# Reading the interface between a minibinder and a bacterial lectin

A tyrosine stands out on one face of this bacterial lectin, an aromatic ring among mostly small and polar residues. It lies on a strand just before a loop rich in glycine and proline, and a 69-residue minibinder is modelled with its third and fourth helices against this surface.

Target lectin: MCSATLQAGQSLGAGQTLTNCKGNVTLAMQGDGNLVVYGPPGALWSSNTAGTPANVAVMQGDGNFVLYSGSTPYWSSNTAGYSGAYLVVQDDGNVVIYAGSTAVWSTGTCCY

Starting binder: NNNFNQAGYSEEELKRIMKEGGVSPEEFERLVKKGRAALIEELFRLAFYTKSPSLKERLMAAARALAAQ

A model of the two together, with the target as the first chain:
């Protein structure tokens, strides 16, 4: 089964990606510090952290999705408090953090 | 910087893979001149459109390798 989710406690290190089951939208944690959503037109969204030391994107157990270098954060979804939240790269092209069935954050990168 | 060796690819190797994906050698040179970010973007884009599973895998692998640097 295709896995297009990042569960609480999981992360993407530099060069790792998460691609929707449709295969046309990819969330990429890059070695340049940027977190980017790529789709059919090209780059759709970024954390705007290129050039920072960030090298890992962590879906935390507290519900926040955070880019780090070591213990230093460089970007977050600002969703702390939604314990157990998880991230989905959807077939419609949106990248969404859910708490249960409730969308609490998204990149707004619909629709493809 | 256009040195792709740290990602495990020569420039000629990338040019060949992208040509199979439909990017002419001339367009490849323009992408290289624009920089590594433009090349990564195009590699993912080609992978999304490509019907061949083996070429898609090769394009994705190249994109991820360059993105890791």
């Amino acid at each position: 089964m295709c896995s297009a989710t990042l569960q609480a406690g999981q992360s993407l290190g530099a060069g790792q990606t998460l691609t929707n089951c449709k295969g046309n939208v990819t969330l990429a944690m890059q070695g340049d510090g940027n977190l980017v959503v790529y789709g059919p037109p090209g780059a759709l969204w970024s954390s705007n952290t290129a050039g920072t030391p960030a090298n890992v994107a962590v879906m935390q157990g507290d519900g926040n999705f955070v880019l780090y270098s070591g213990s230093t954060p460089y970007w977050s979804s600002n969703t702390a408090g939604y314990s157990g939240a998880y991230l989905v790269v959807q077939d419609d092209g949106n990248v969404v953090i859910y708490a249960g069935s409730t969308a609490v954050w998204s990149t707004g990168t619909c629709c493809y | 910087n256009n040195n792709f060796n740290q990602a495990g690819y020569s420039e000629e190797e990338l040019k060949r893979i992208m040509k199979e994906g439909g990017v002419s050698p001339e367009e490849f040179e323009r992408l290289v001149k624009k920089g590594r970010a433009a090349l990564i973007e195009e590699l993912f884009r080609l992978a999304f459109y490509t019907k061949s599973p083996s070429l898609k895998e090769r394009l994705m692998a190249a994109a991820r390798a360059l993105a890791a640097q």

Every structure and binding effect here is a computed estimate, not a measurement.

At the start, Ile40, Glu41, Phe44 and Phe48 of binder helix 3 gather around that tyrosine, target Tyr38, while binder Tyr49 meets target Pro40. From helix 4, Arg64 rests against target Thr17, and Ala67 forms a backbone-to-backbone hydrogen bond with target Gly31. Each trial mutates the best binder so far, called the working design, and is judged against it.

## Helix 3 and the loop beyond target Tyr38

Trial 1 pairs Phe44→Gly with Tyr49→Trp, and predicted binding goes down. Binder Phe44 normally lies against target Thr26 and Tyr38, and Tyr49 against target Pro40, but the variant cannot be placed reliably on the lectin. Glycine removes an entire side chain and tends to loosen a helix, while tryptophan adds bulk beside the loop. Either mutation could be responsible.

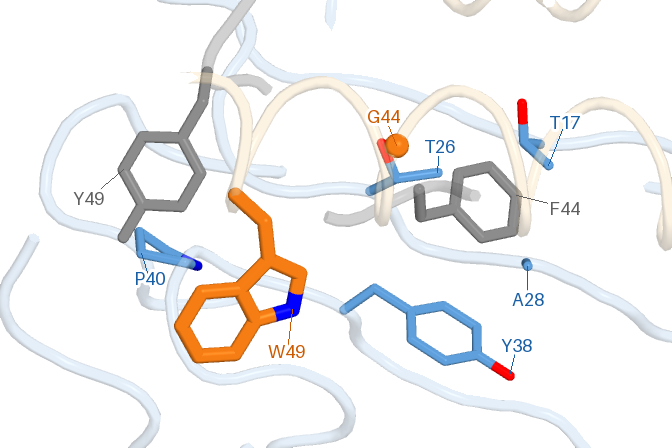
Phe44→Gly and Tyr49→Trp near target Thr26, Tyr38 and Pro40, with old side chains in gray, new ones in orange and target residues in blue. Throughout, dashed lines are the polar contacts of just the one model drawn; the text goes by what most predictions agree on, which may be fewer bonds.

Trial 2 makes Tyr49→Phe, which in silico should leave affinity about the same. Phenylalanine keeps the ring that meets target Pro40 and drops only the hydroxyl, suggesting that the hydroxyl contributes little. The variant's position on the target is uncertain, however, so the ring contact cannot be confirmed. The working design keeps Tyr49.

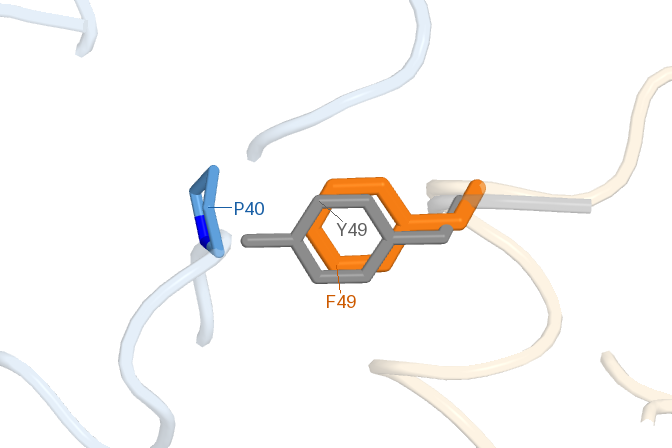
Tyr49→Phe beside target Pro40.

Trial 3 puts Glu41→Phe on the binder, and predicted binding is down relative to the working design. The glutamate lies against target Tyr38 and Gly42 and hydrogen-bonds to the backbone of target Ala43. A phenyl ring cannot make that bond, which may explain the loss, although the variant has no dependable pose to inspect.

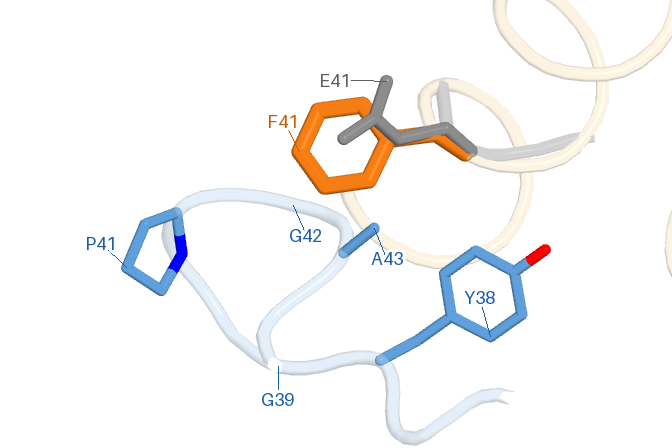
Glu41→Phe, overlaid on the earlier pose, near target Tyr38, Gly42 and Ala43.

With Glu41→Trp in trial 4, predicted binding also goes down, and the placement is again unclear. Tryptophan can donate a hydrogen bond, but it cannot stand in for a carboxylate as an acceptor at the backbone of target Ala43. Offering more aromatic surface to target Tyr38 apparently does not compensate.

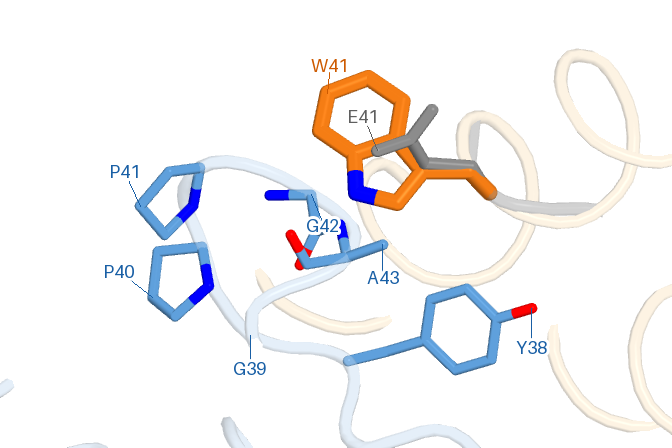
Glu41→Trp, overlaid on the earlier pose, beside the target stretch from Tyr38 to Ala43.

## Around target Thr17 and Thr26

In silico, the Arg64→Thr mutation of trial 5 should not appreciably alter affinity. The long arginine on helix 4 rests on target Thr17, whereas threonine only grazes Gly15 and Thr17. Elsewhere, binder Glu41 gains contact with target Ala43, and binder Phe48 trades target Thr26 for Gly23 and Pro40. The arginine's contact may be worth little, or these shifts may offset its weakening. Arg64 stays.

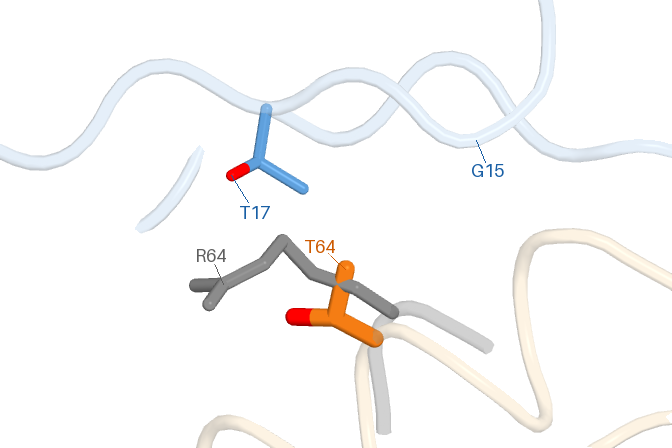
Arg64→Thr beside target Gly15 and Thr17.

Trial 6 puts Phe48→Tyr on the binder, leaving predicted binding level with the working design. Phenylalanine covers target Asn24, Val25, Thr26, Tyr38 and Gly39. Tyrosine loses Val25, reaches Pro40, and hydrogen-bonds to Thr26 and the backbone of Tyr38. New hydrogen bonds need not bring a net gain, because polar groups must give up water to form them, and that may be the case here. The mutation is not kept.

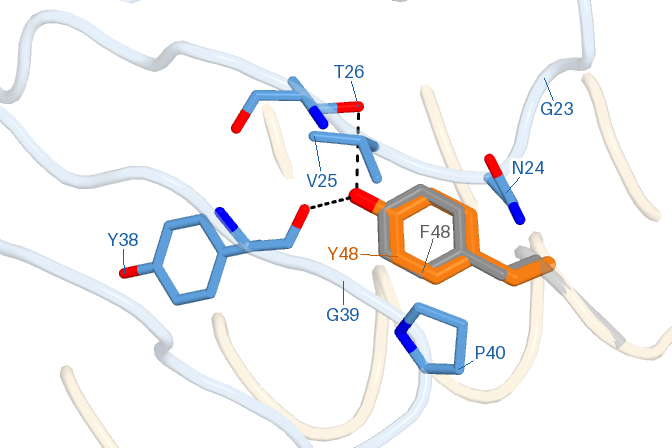
Phe48→Tyr among target Asn24, Val25, Thr26, Tyr38 and Pro40.

## The Tyr38 contact and the binder's outer surface

Trial 7 makes Glu41→Asp, and predicted binding goes down. Aspartate keeps the negative charge but is one methylene shorter, and no trustworthy pose emerges. It plausibly cannot both lie along target Tyr38 and reach the backbone of Ala43, as glutamate does. Charge alone seems insufficient at this position.

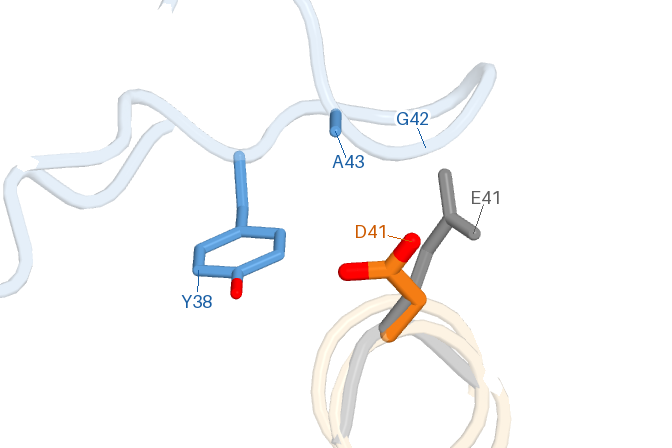
Glu41→Asp, overlaid on the earlier pose, near target Tyr38, Gly42 and Ala43.

Trial 8 combines Gln6→His and Ser54→Glu, which in silico should raise affinity. Binder position 6 is in a loop and position 54 in helix 4, and neither touches the target steadily before or after. Binder Phe44 does gain contact with target Ala28, but the mutated residues' own contacts offer no explanation. The effect may be indirect, and it cannot be assigned to either mutation. Both enter the working design.

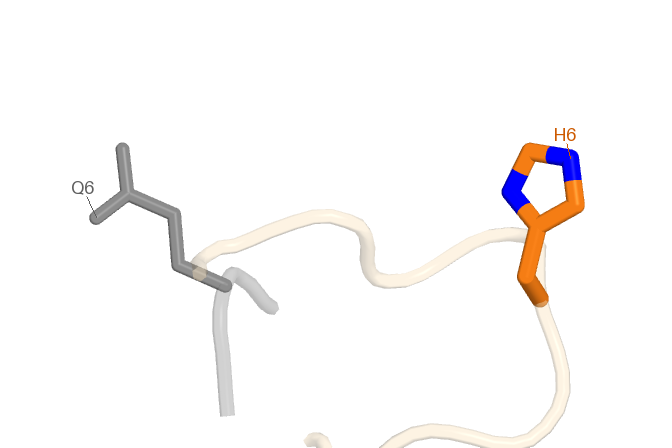
Gln6→His, with the old binder overlaid on the new pose and no target residue near enough to draw.

Trial 9 puts Glu41→Lys and Phe44→Asp on the binder, and predicted binding falls far below that of the working design. The variant has no reliable placement. Lysine reverses the charge and removes the acceptor facing the backbone of target Ala43. Aspartate puts a charge where the ring now covers target Thr17, Thr26, Ala28 and Tyr38. Both look costly, but their shares cannot be separated.

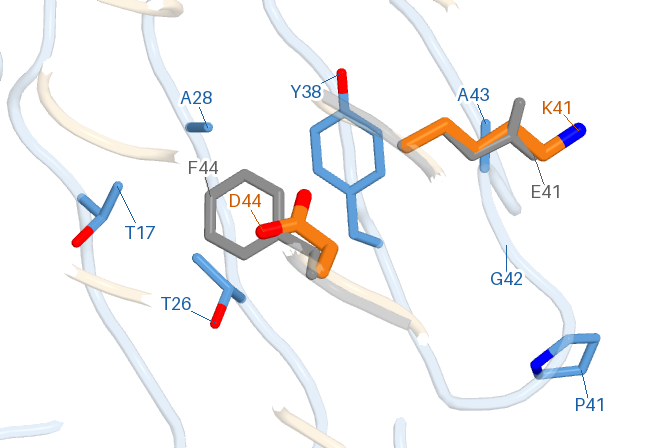
Glu41→Lys and Phe44→Asp, overlaid on the earlier pose, near target Thr26, Ala28, Tyr38 and Ala43.

## Between the target's Gly23 and Pro40 loops

With Phe48→Met in trial 10, predicted binding goes up sharply. Methionine keeps the ring's contacts with target Asn24, Val25, Thr26, Tyr38 and Gly39, and extends to Pro40. The gain comes even though binder Ile40 leaves target Tyr38 and binder Glu41 leaves target Gly42. A reasonable inference is that a flexible, nonpolar side chain follows this uneven junction of strands and loops better than a rigid, flat ring. Met48 joins the working design.

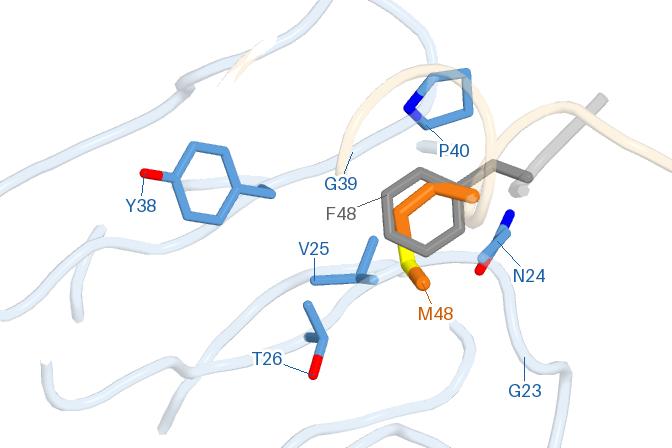
Phe48→Met among target Asn24, Val25, Thr26, Tyr38, Gly39 and Pro40.

Trial 11 combines Ala47→Ser and Lys56→Tyr, which in silico should greatly lower affinity. Both binder positions face target Gly23: Ala47 brushes it from helix 3, and Lys56 hydrogen-bonds to its backbone from helix 4. Tyrosine may be unable to reproduce that bond, and serine favors a helix less than alanine does. With paired mutations and no clear pose, the cause remains open.

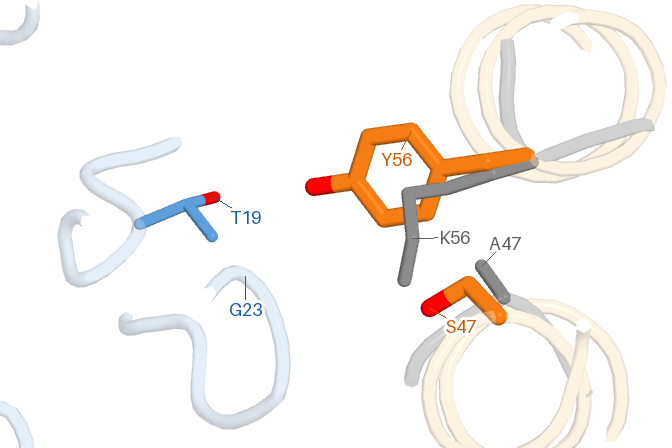
Ala47→Ser and Lys56→Tyr, overlaid on the earlier pose, near target Thr19 and Gly23.

Trial 12 puts Tyr49→Lys on the binder, and predicted binding is up relative to the working design. By this stage the tyrosine only skims target Pro40, whereas lysine settles against it. Binder Lys56 also gains packing against target Gly23, as does binder Ala67 against target Gln30. Lysine carries its charge at the end of a flexible hydrocarbon chain, so it may lean on the proline while keeping its tip in water. Lys49 is carried forward.

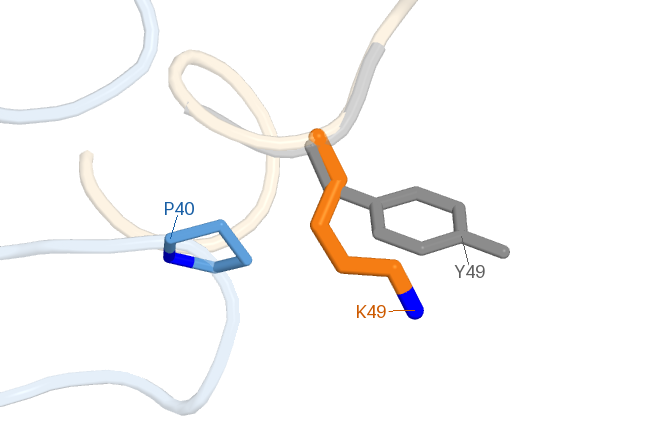
Tyr49→Lys beside target Pro40.

With Met48→Tyr in trial 13, predicted binding drops steeply. Tyrosine hydrogen-bonds to the side chain and backbone of target Thr26 and reaches Gly23, but loses Val25. Binder Ile40 and Glu41 regain target Tyr38 and Gly42 respectively, and binder Arg64 bonds to target Thr19. Meanwhile Glu41 comes off target Tyr38, and binder Phe44 off target Thr17 and Ala28.

The ring seems to win its polar contacts at the expense of its neighbors' fit. This agrees with the earlier predictions, in which tyrosine only matches phenylalanine and methionine far exceeds it.

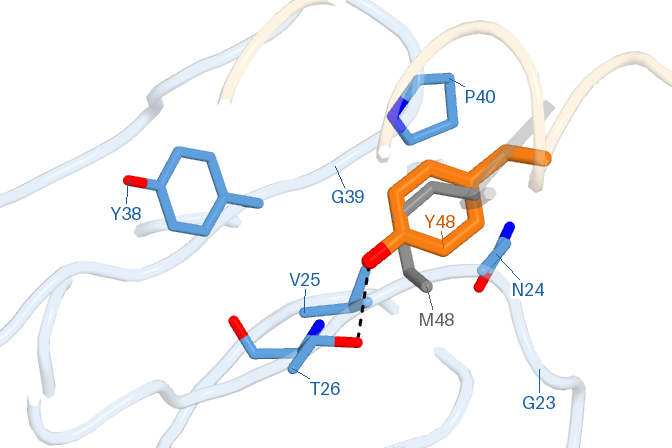
Met48→Tyr among target Gly23, Val25, Thr26, Tyr38 and Pro40.

## The strand surface around target Ala28

In silico, the Ala67→Leu mutation of trial 14 should lower affinity substantially. Near the end of helix 4, the alanine sits against target Gln30 while its backbone hydrogen-bonds to that of target Gly31. Such a bond brings the two main chains close, probably leaving too little room for leucine. The variant cannot be positioned with confidence, so crowding is an inference.

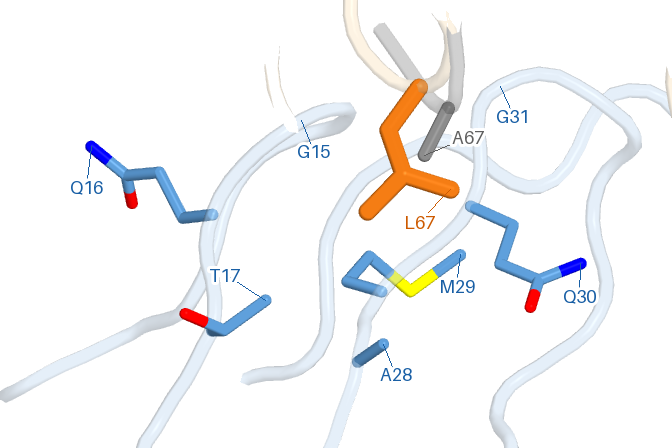
Ala67→Leu near target Thr17, Ala28, Gln30 and Gly31.

Trial 15 puts Phe44→Asn and Ala67→Val on the binder, and predicted binding is far down against the working design. No dependable pose is found. Asparagine offers a small polar amide in place of the ring spanning target Thr17, Thr26, Ala28 and Tyr38. Valine adds a branch near target Gln30 and Gly31 and suits helices less well than alanine. Either or both may account for the drop.

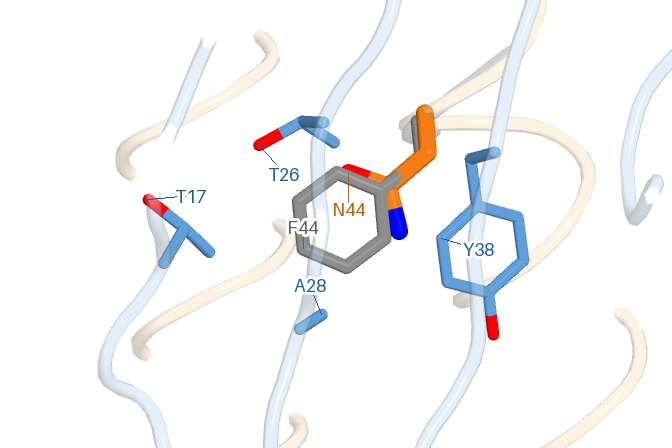
Phe44→Asn, overlaid on the earlier pose, near target Thr17, Thr26, Ala28 and Tyr38.

With Phe44→Lys alone in trial 16, predicted binding goes down heavily, and the variant's placement is uncertain. Lysine's narrow chain presumably cannot cover the patch from target Thr17 to Tyr38 as the ring does, and none of those contact residues offers an opposite charge. The same amino acid is favored at binder position 49, which shows how much the surroundings matter.

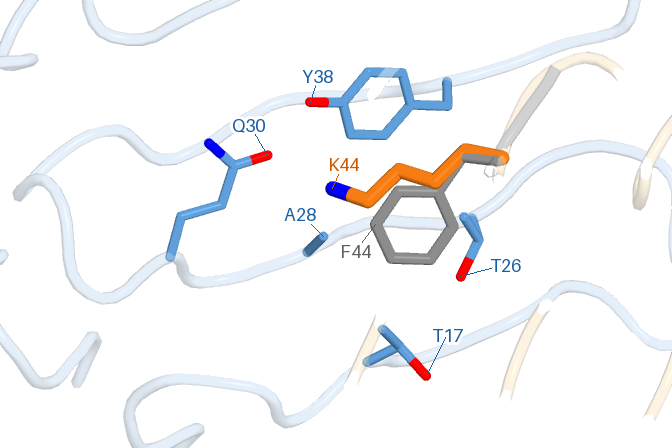
Phe44→Lys, overlaid on the earlier pose, near target Thr17, Thr26, Ala28, Gln30 and Tyr38.

Trial 17 makes Phe44→Leu, which in silico should also weaken affinity greatly. Leucine is still hydrophobic and well suited to a helix, yet the variant finds no reliable seat on the target. Nonpolar character alone therefore seems inadequate. Bridging target Thr17, Thr26, Ala28 and Tyr38 probably takes the reach and flat face of the aromatic ring.

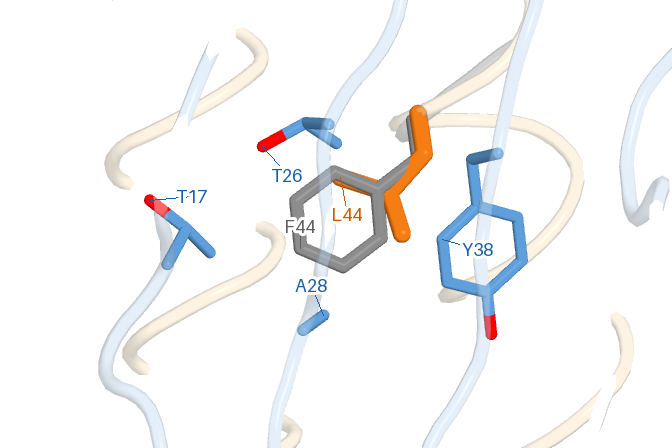
Phe44→Leu, overlaid on the earlier pose, near target Thr17, Thr26, Ala28 and Tyr38.

## The interface as a whole

The best design is the one from trial 12, carrying Gln6→His, Phe48→Met, Tyr49→Lys and Ser54→Glu. It is predicted to bind far better than the start, and its interface is modelled with confidence.

Final binder: NNNFNHAGYSEEELKRIMKEGGVSPEEFERLVKKGRAALIEELFRLAMKTKSPELKERLMAAARALAAQ

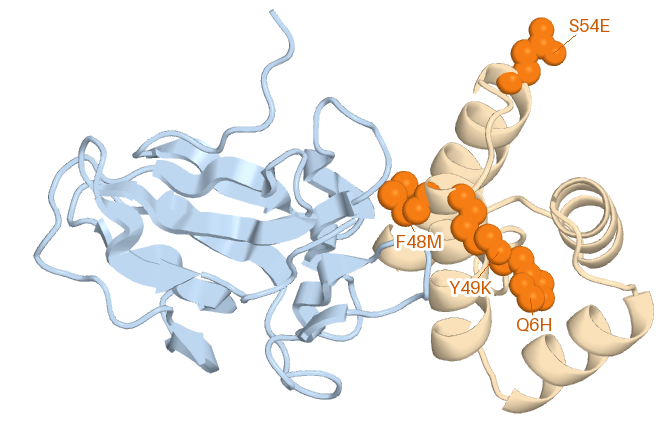
The final complex, with the target in pale blue, the binder in pale orange and side chains that differ from the start as orange spheres.

The predictions favor a binder that surrounds target Tyr38 with different kinds of side chain from helix 3. Position 41 prefers glutamate, apparently for an acceptor long enough to reach the backbone of target Ala43. Position 44 prefers phenylalanine, spread across the strands, and position 48 the flexible, nonpolar methionine. Along the target loop, lysine is favored over tyrosine at binder position 49, while binder Arg45 lies against target Pro41 and Gly42, its contribution untested.

On helix 4, the predictions favor a small alanine at position 67, beside target Gln30 and Gly31. Binder Lys56, bonded to the backbone of target Gly23, seems worth keeping along with Ala47, as do His6 and Glu54, though each pair is only tested together. Position 64 tolerates threonine in place of arginine.

The predictions argue against aromatic or shortened side chains at binder position 41, replacing the ring at 44 even with leucine, returning to phenylalanine or tyrosine at 48, and adding bulk at 67. On this surface, they reward a close fit more than added hydrogen bonds.